# Mutating a minibinder against a bacterial adenosylcobalamin biosynthesis protein

The target is a bacterial bifunctional adenosylcobalamin biosynthesis protein.

Target sequence: MLKIDSNCRLILISGGARSGKSSTALELARKAGEERLFIATAQAFDQEMTDRIEQHKLERPDFQTLEKTADLGENFAEGKVWDAVVIDCLTLWLSSLIFSDKTDAECEASIYHDLSQLSQSCKTLILVSNEVGLGIVPEHALSRRFRDLNGRLQQGIGRSAKEVYFTVMGFRIPLHSFQAGQ

Starting minibinder: QEYPAFSPEVVERFRRRGRRLGKSEEKIEETIREASEFSAWLQENSEDGFISFFFFLAAVKAQ

Structure prediction before any mutation:
Amino acid sequence: MLKIDSNCRLILISGGARSGKSSTALELARKAGEERLFIATAQAFDQEMTDRIEQHKLERPDFQTLEKTADLGENFAEGKVWDAVVIDCLTLWLSSLIFSDKTDAECEASIYHDLSQLSQSCKTLILVSNEVGLGIVPEHALSRRFRDLNGRLQQGIGRSAKEVYFTVMGFRIPLHSFQAGQ
Amino acid sequence: QEYPAFSPEVVERFRRRGRRLGKSEEKIEETIREASEFSAWLQENSEDGFISFFFFLAAVKAQ
């Protein structure tokens, strides 16, 4: 079960490729305050990837950047509480886990643990993810597992989030305003 | 290109790591193929299709 610190506002942003997810996350983080951390869940192993990561850093000079794929809540400065932490993205983070010897439940628990830890270090925690469940079911078993697990994980996170946005065509839809049965 | 999602340099890094973990050449290549197929699908369905060495390492250890 995901437990978010009571002083932390969890925001989930999901959407398709090129939908405006990242720009929405940066906008919301900038509104939250001036002490901003961006956690990039990718790590470069070639020059092409290095160049893309560096270009993305140039687009957000007003953020500190941490590149990390595991134990995201560890080693933060003692006593520091960020105004905003952006995790971009859940997709790559889950990718790093899905090939381990972990079950789906263990992958979920690992992500929930790190989110819970991070929530103790920030006032607003913004998680970016990709919607990969609306397209054709992929032909490879690993891709189907990821698609299903990513969808379930977003449901669990969405239940704990204060705000949930779906981005499409550069607009954001505040899904938390339209929850079924509420 | 033998694995379209990965540069030859990345593929060779994957091979070296698999050998250090004691995996057969057949298992190493199967794992790289599976990771390449997944990475290609993810890239087509999101803007986050970058597969890291840690992704390969996790995949090899799971087998």

All structures and binding outcomes here come from computation, and none has been measured.

## Round 1

Q: Do p.Phe50Leu, p.Phe53Leu, p.Phe54Tyr and p.Phe55Leu together improve predicted binding, or are they a liability?

A: Neither; they are about neutral. The model cannot settle on how the binder meets the target, with or without these changes in and just before its third helix. The starting sequence remains the working design.

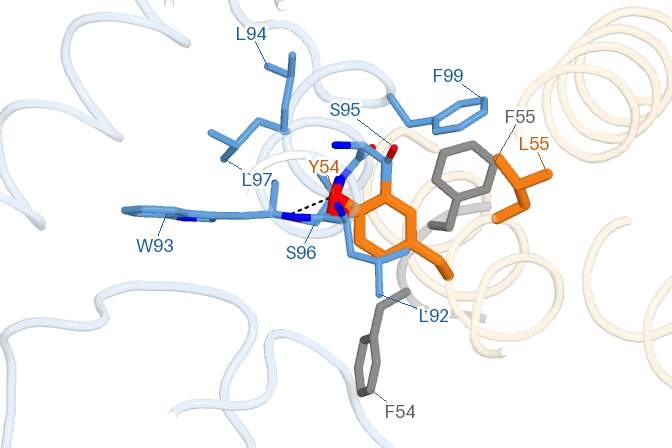
Binder p.Phe54Tyr and p.Phe55Leu near target Leu92, Ser95 and Phe99, with the old binder overlaid on the new pose, old side chains gray, new ones orange and target residues blue. Throughout, dashed lines are the polar contacts of just the one model drawn; the text goes by what most predictions agree on, which may be fewer bonds.

## Round 2

Q: Would p.Glu47Asp hurt the binder's grip on the target?

A: No, predicted binding holds steady. This loop residue gets shorter and keeps its negative charge, but the binder's placement stays uncertain. The mutation is not kept.

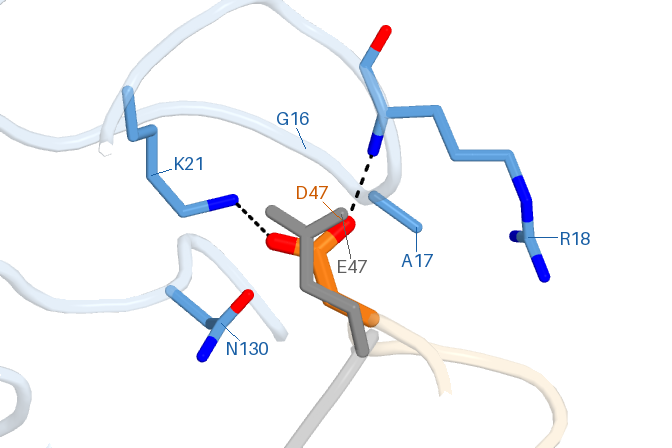
Binder p.Glu47Asp near target Ala17, Arg18 and Lys21.

## Round 3

Q: Is binding preserved in the p.Trp41Phe variant?

A: No, it is predicted to fall. The mutation puts a smaller ring in the binder's second helix. Neither version docks reliably, so no contact can explain the decline. Trp41 stays.

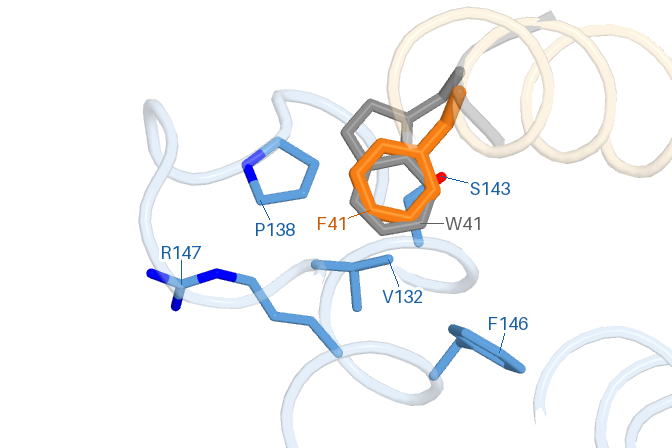
Binder p.Trp41Phe near target Val132, Phe146 and Arg147.

## Round 4

Q: Is it true that p.Arg13Met, p.Ser52Ile, p.Ala58Val and p.Ala62His would leave binding unaffected?

A: Yes, the prediction is essentially unchanged. These mostly greasier residues, spread across the binder's first helix, third helix and loops, still give no defined binding mode. None is carried forward.

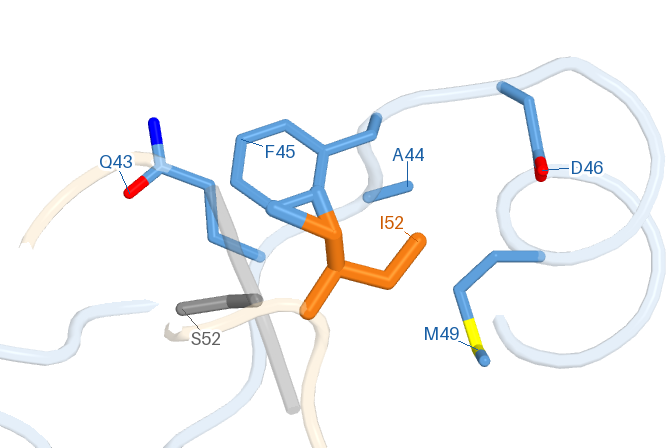
Binder p.Ser52Ile near target Phe45, Asp46 and Met49.

## Round 5

Q: What do p.Asn45Tyr, p.Glu47Asp, p.Phe54Tyr and p.Ala62Phe together mean for target engagement?

A: Stronger engagement is predicted, and the binder now has a credible pose. Its Tyr45, in the second helix, rests on target Val132 and makes a backbone hydrogen bond to Asn130. Binder Asp47 lies against target Ala17 and Arg18, hydrogen bonds to the Arg18 backbone and forms a salt bridge with Lys21, a natural setting for a carboxylate.

Binder Tyr54 packs against target Phe45 and Met49, while binder Phe62 makes no lasting contact. No single mutation can take the credit, and Asp47 alone did little in round 2. All four enter the working design.

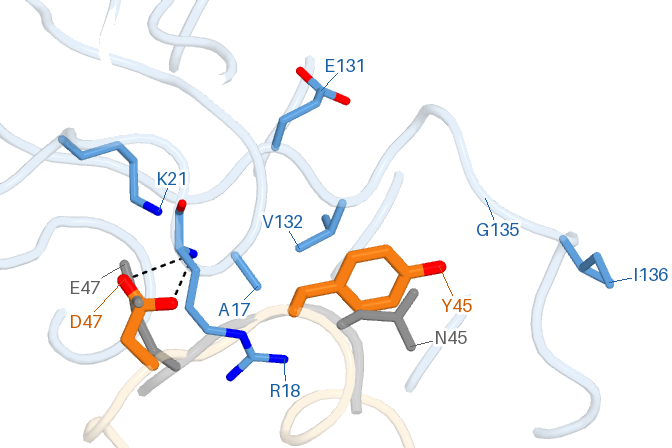
Binder p.Glu47Asp and p.Asn45Tyr near target Arg18, Lys21 and Val132.

## Round 6

Q: Does p.Phe38Gln improve binding, or is it a liability?

A: It is a major predicted liability. Binder Phe38 reaches from the second helix to target Ser95, Phe99, Leu142, Ser143 and Phe146. With glutamine there, the model no longer places the binder reliably. A polar amide is probably a poor substitute for a ring on this largely hydrophobic patch, and Phe38 stays.

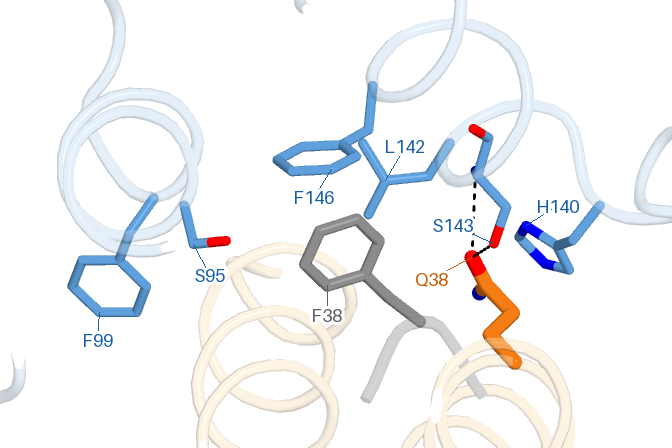
Binder p.Phe38Gln near target Phe99, Leu142 and Phe146.

## Round 7

Q: Would p.Phe56Met hurt the binder's grip?

A: No, binding is expected to hold steady, although the pose shifts. In the binder's third helix, Phe56 lies on target Ser95 and Phe99, whereas Met56 meets target Phe45. Binder Tyr54 loses target Phe45, and binder Val60 loses target Phe99. The rearrangement offers no clear advantage and is not kept.

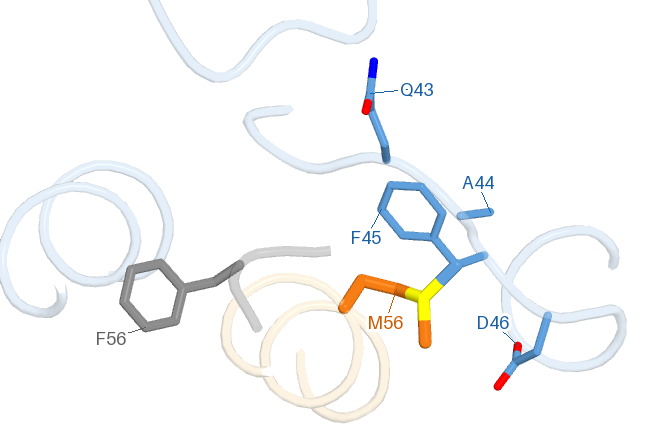
Binder p.Phe56Met near target Phe45 and Asp46, with the old binder overlaid on the new pose.

## Round 8

Q: Is binding preserved in the p.Ser7Gly variant?

A: Yes, it is essentially preserved in the model. Binder Ser7, in a loop, only grazes target Asp46, so glycine probably gives up little by losing that touch. Elsewhere, binder Phe50 gains target Arg52 and binder Tyr54 loses target Phe45. The working design is unchanged.

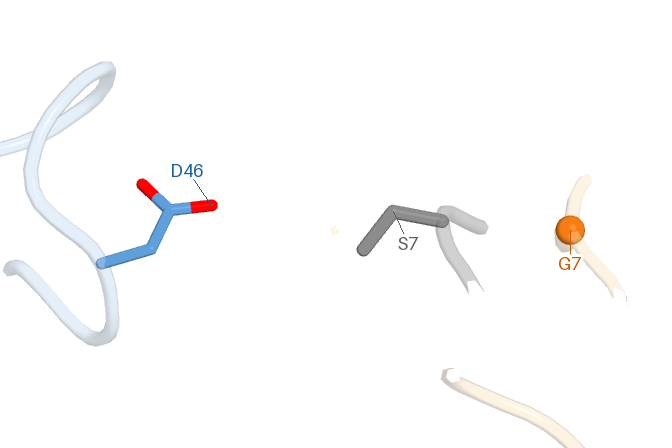
Binder p.Ser7Gly near target Asp46.

## Round 9

Q: Is it true that p.Trp41Leu would leave binding unaffected?

A: No, predicted binding drops. Binder Trp41 spreads across target Val132, Pro138, Ser143, Phe146 and Arg147, and with leucine the pose becomes uncertain. Since phenylalanine also fared worse in round 3, the site seems to need the breadth of the indole ring. Trp41 stays.

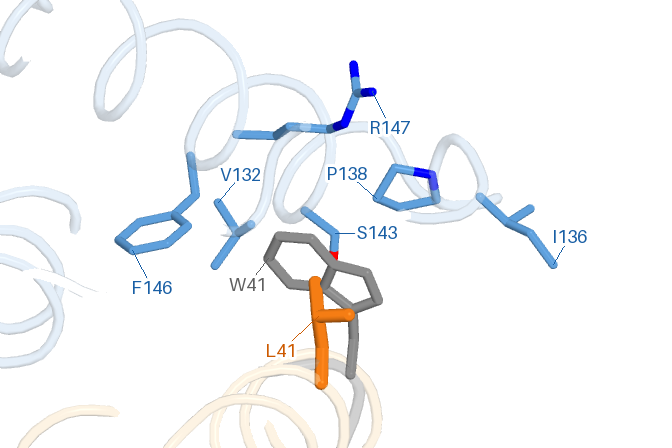
Binder p.Trp41Leu near target Val132, Pro138, Phe146 and Arg147.

## Round 10

Q: What does p.Phe53Pro mean for target engagement?

A: The model expects stronger engagement. Binder Phe53 touches target Ser95, but Pro53 has no steady partner, and binder Asp47 loses its packing against target Ala17. The contacts do not explain the gain. Position 53 begins the third helix, where proline often fits well, so it may help set the backbone's shape. Pro53 joins the working design.

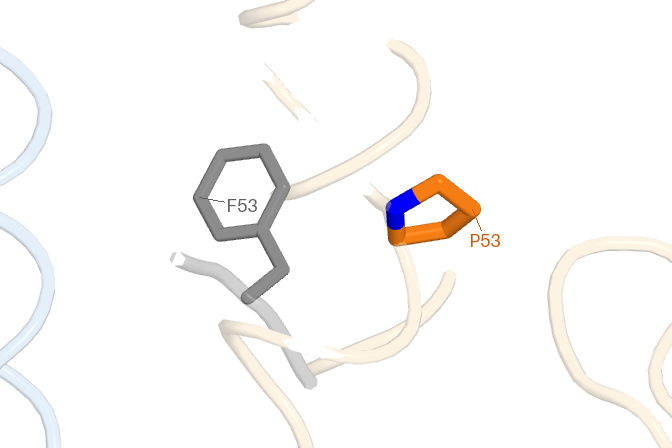
Binder p.Phe53Pro, with the old binder overlaid on the new pose and no target residue close enough to draw.

## Round 11

Q: Does p.Ser46Thr improve binding, or is it a liability?

A: It improves predicted binding. Both versions of this binder loop residue just brush target Ala17 and Asn130, so the contacts offer no explanation. Threonine's branched side chain might steady the loop between binder Tyr45 and Asp47. Thr46 is carried forward.

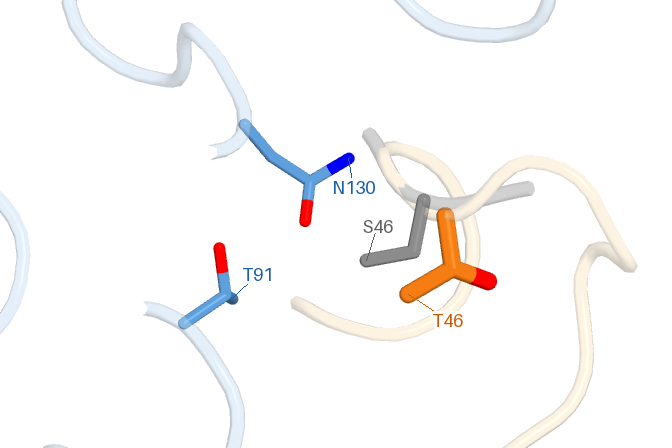
Binder p.Ser46Thr near target Thr91 and Asn130.

## Round 12

Q: Would p.Phe38Leu hurt the binder's grip?

A: Yes, it is predicted to weaken binding sharply. Binder Leu38 still reaches target Phe99, Leu142, Ser143 and Phe146, but falls short of Ser95 and Ile98. Binder Phe50 gains target Leu92, yet polar links disappear: binder Glu37 to target His140, the binder Asp47 backbone to target Arg18, and binder Asp48 to target Arg52.

Together with the glutamine result, this suggests that the patch needs the ring's size and shape as well as its hydrophobicity. Phe38 stays.

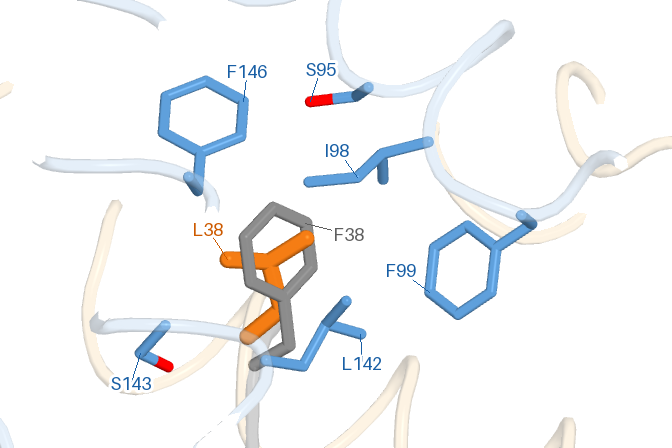
Binder p.Phe38Leu near target Ser95, Ile98, Phe99 and Phe146.

## Round 13

Q: Is binding preserved with p.Glu37Lys, p.Asp47Tyr, p.Ile51Thr and p.Pro53Ala combined?

A: No, it is greatly reduced in the model. Binder Lys37 still lies against target His140 but lacks the glutamate's hydrogen bond. Binder Tyr47 keeps the packing on target Arg18 while losing the hydrogen bonds there and the salt bridge to Lys21. In the same loop, binder Thr51 only skims target Met49 and Leu92, whereas isoleucine sat against Leu92.

Binder Ala53 gives up proline's rigidity and a faint touch on target Asp46. Binder Arg13 gains target Phe45, and binder Phe55 loses target Ser96. The blame cannot be assigned to one mutation, and all are dropped.

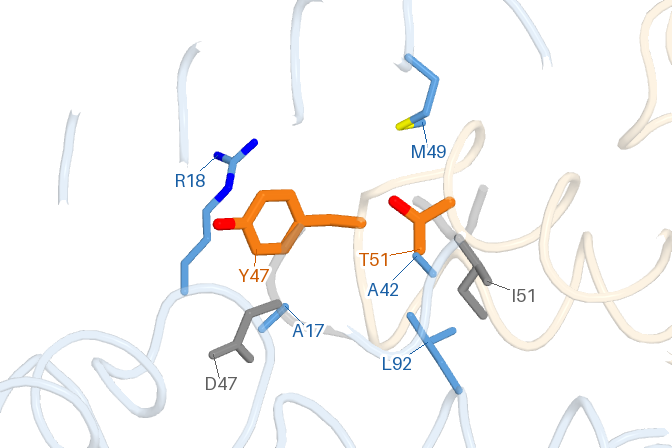
Binder p.Asp47Tyr and p.Ile51Thr near target Arg18, Met49 and Leu92, with the old binder overlaid on the new pose.

## Round 14

Q: Is it true that p.Ala59Ile would leave binding unaffected?

A: No, predicted binding rises. In the binder's third helix, Ala59 reaches only target Phe99, while Ile59 also covers Ser95 and Ser96. Binder Phe55 trades target Ser96 for Thr69, and binder Lys61 loses its backbone hydrogen bond with target Phe99 and its contact with Ser100. Fuller packing by the larger nonpolar side chain plausibly outweighs those losses. Ile59 enters the working design.

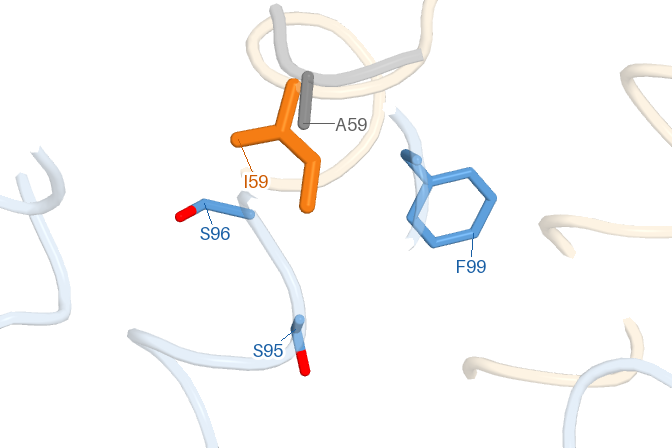
Binder p.Ala59Ile near target Ser95, Ser96 and Phe99.

## Round 15

Q: What do p.Trp41Leu, p.Tyr45Leu, p.Asp47Glu and p.Ile59Lys together mean for target engagement?

A: Much weaker engagement is predicted. Binder Leu41 makes only glancing contact with part of the tryptophan's site. Binder Leu45 keeps the backbone hydrogen bond to target Asn130 but misses Gly135. Binder Glu47, despite its charge, loses the salt bridge to target Lys21, and binder Lys59 retains only target Phe99.

Binder Glu34 and Glu37 find new contacts along target residues 138 to 142, while binder Ala35, Phe38 and Leu42 each shed packing. Leu41 was unfavorable alone in round 9 and probably contributes, but the other effects cannot be separated. None is kept.

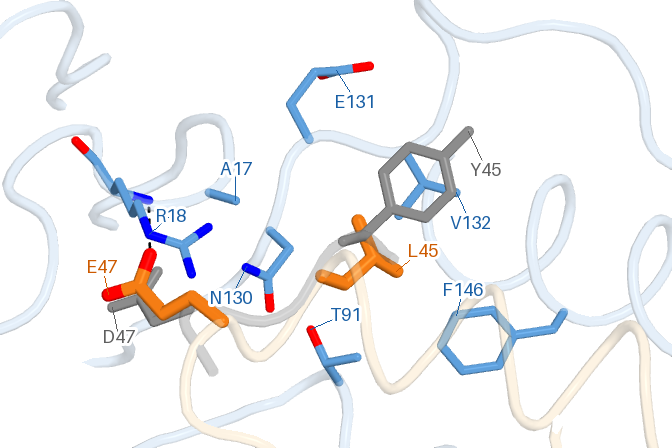
Binder p.Tyr45Leu and p.Asp47Glu near target Arg18, Asn130 and Val132.

## Round 16

Q: On the current working design, does p.Trp41Phe improve binding, or is it a liability?

A: It is a predicted liability, as in round 3. Binder Phe41 keeps target Pro138, Ser143 and Phe146 but no longer reaches Val132 or Arg147. A single ring appears too small to span the site, so Trp41 stays.

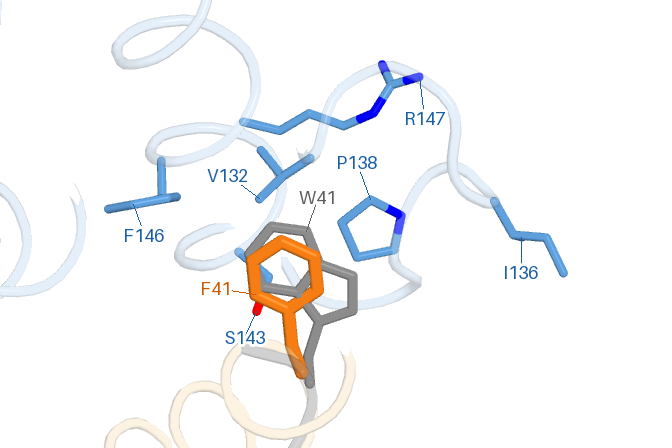
Binder p.Trp41Phe near target Val132, Pro138, Phe146 and Arg147.

## Round 17

Q: With binder Ile59 in place, would p.Phe38Leu hurt the grip?

A: Yes, predicted binding weakens, though less steeply than in round 12. Leu38 again misses target Ser95, and binder Ile59 loses target Phe99. The ring may help hold both binder helices against this part of the target. Phe38 is retained.

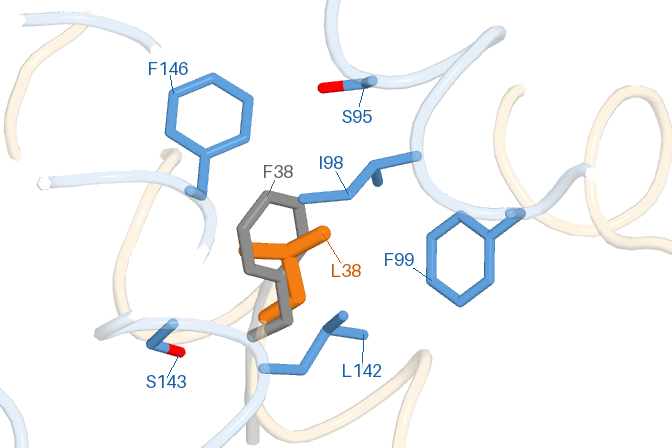
Binder p.Phe38Leu near target Ser95, Phe99, Leu142 and Phe146.

## Round 18

Q: Is binding preserved with p.Glu37Met, p.Phe38Leu, p.Ser52Ala and p.Phe55Tyr combined?

A: No, the model predicts a large reduction. Binder Met37 touches target His140 without a hydrogen bond, and binder Leu38 lacks the contact with target Ser95. Binder Ala52 cannot make serine's hydrogen bond to target Asp46 and only grazes Met49. Binder Tyr55 meets target Ala42, leaving phenylalanine's place among Phe45, Thr69, Leu92 and Ser95.

Binder Asp47 gains target Ala17 but loses its backbone hydrogen bond to Arg18, and binder Ile59 loses target Phe99. Leu38 alone cost less in round 17, so the other mutations probably add to the decline. All are dropped.

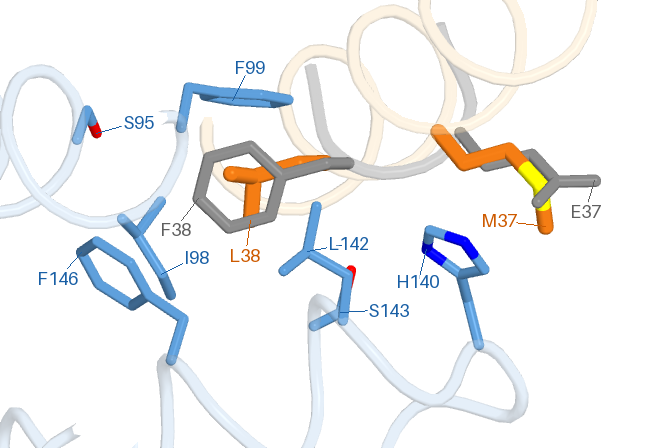
Binder p.Phe38Leu and p.Glu37Met near target Phe99, His140 and Phe146.

## The resulting design

The best design is the one from round 14, carrying p.Asn45Tyr, p.Ser46Thr, p.Glu47Asp, p.Phe53Pro, p.Phe54Tyr, p.Ala59Ile and p.Ala62Phe. It is predicted to bind far better than the starting sequence, with a well-defined interface.

Final sequence: QEYPAFSPEVVERFRRRGRRLGKSEEKIEETIREASEFSAWLQEYTDDGFISPYFFLAIVKFQ

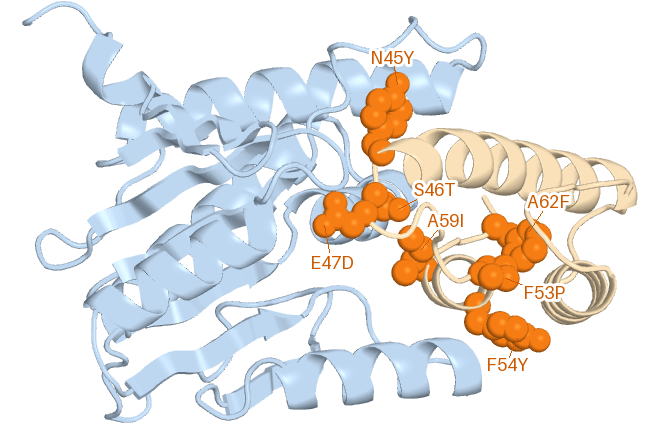
The whole final complex, with the target pale blue, the binder pale orange and side chains that differ from the start as orange spheres.

## What this target wants from a binder

The predictions most clearly favor large aromatic residues on the binder's second helix: Phe38 against target Phe99, Leu142 and Phe146, and Trp41 spanning target Val132 to Arg147. Binder Leu42 and Tyr45 extend that surface. On the third helix, they favor a bulky nonpolar residue such as Ile59 over target Ser95, Ser96 and Phe99. Binder Tyr54 and Phe55 cover target Phe45, and binder Ile51 covers target Leu92.

The modelled interface also pairs binder Asp47 with target Arg18 and Lys21, binder Asp48 with target Arg52, binder Glu37 with target His140, and binder Ser52 with target Asp46. These pairings suggest keeping acidic or hydrogen-bonding side chains there, though none is shown to be essential alone. Binder Thr46 and Pro53 are favored despite little direct contact, perhaps for backbone shape.

The predictions argue against smaller side chains at binder positions 38 and 41, a polar one at 38, and combinations that strip away polar pairings and nonpolar packing together.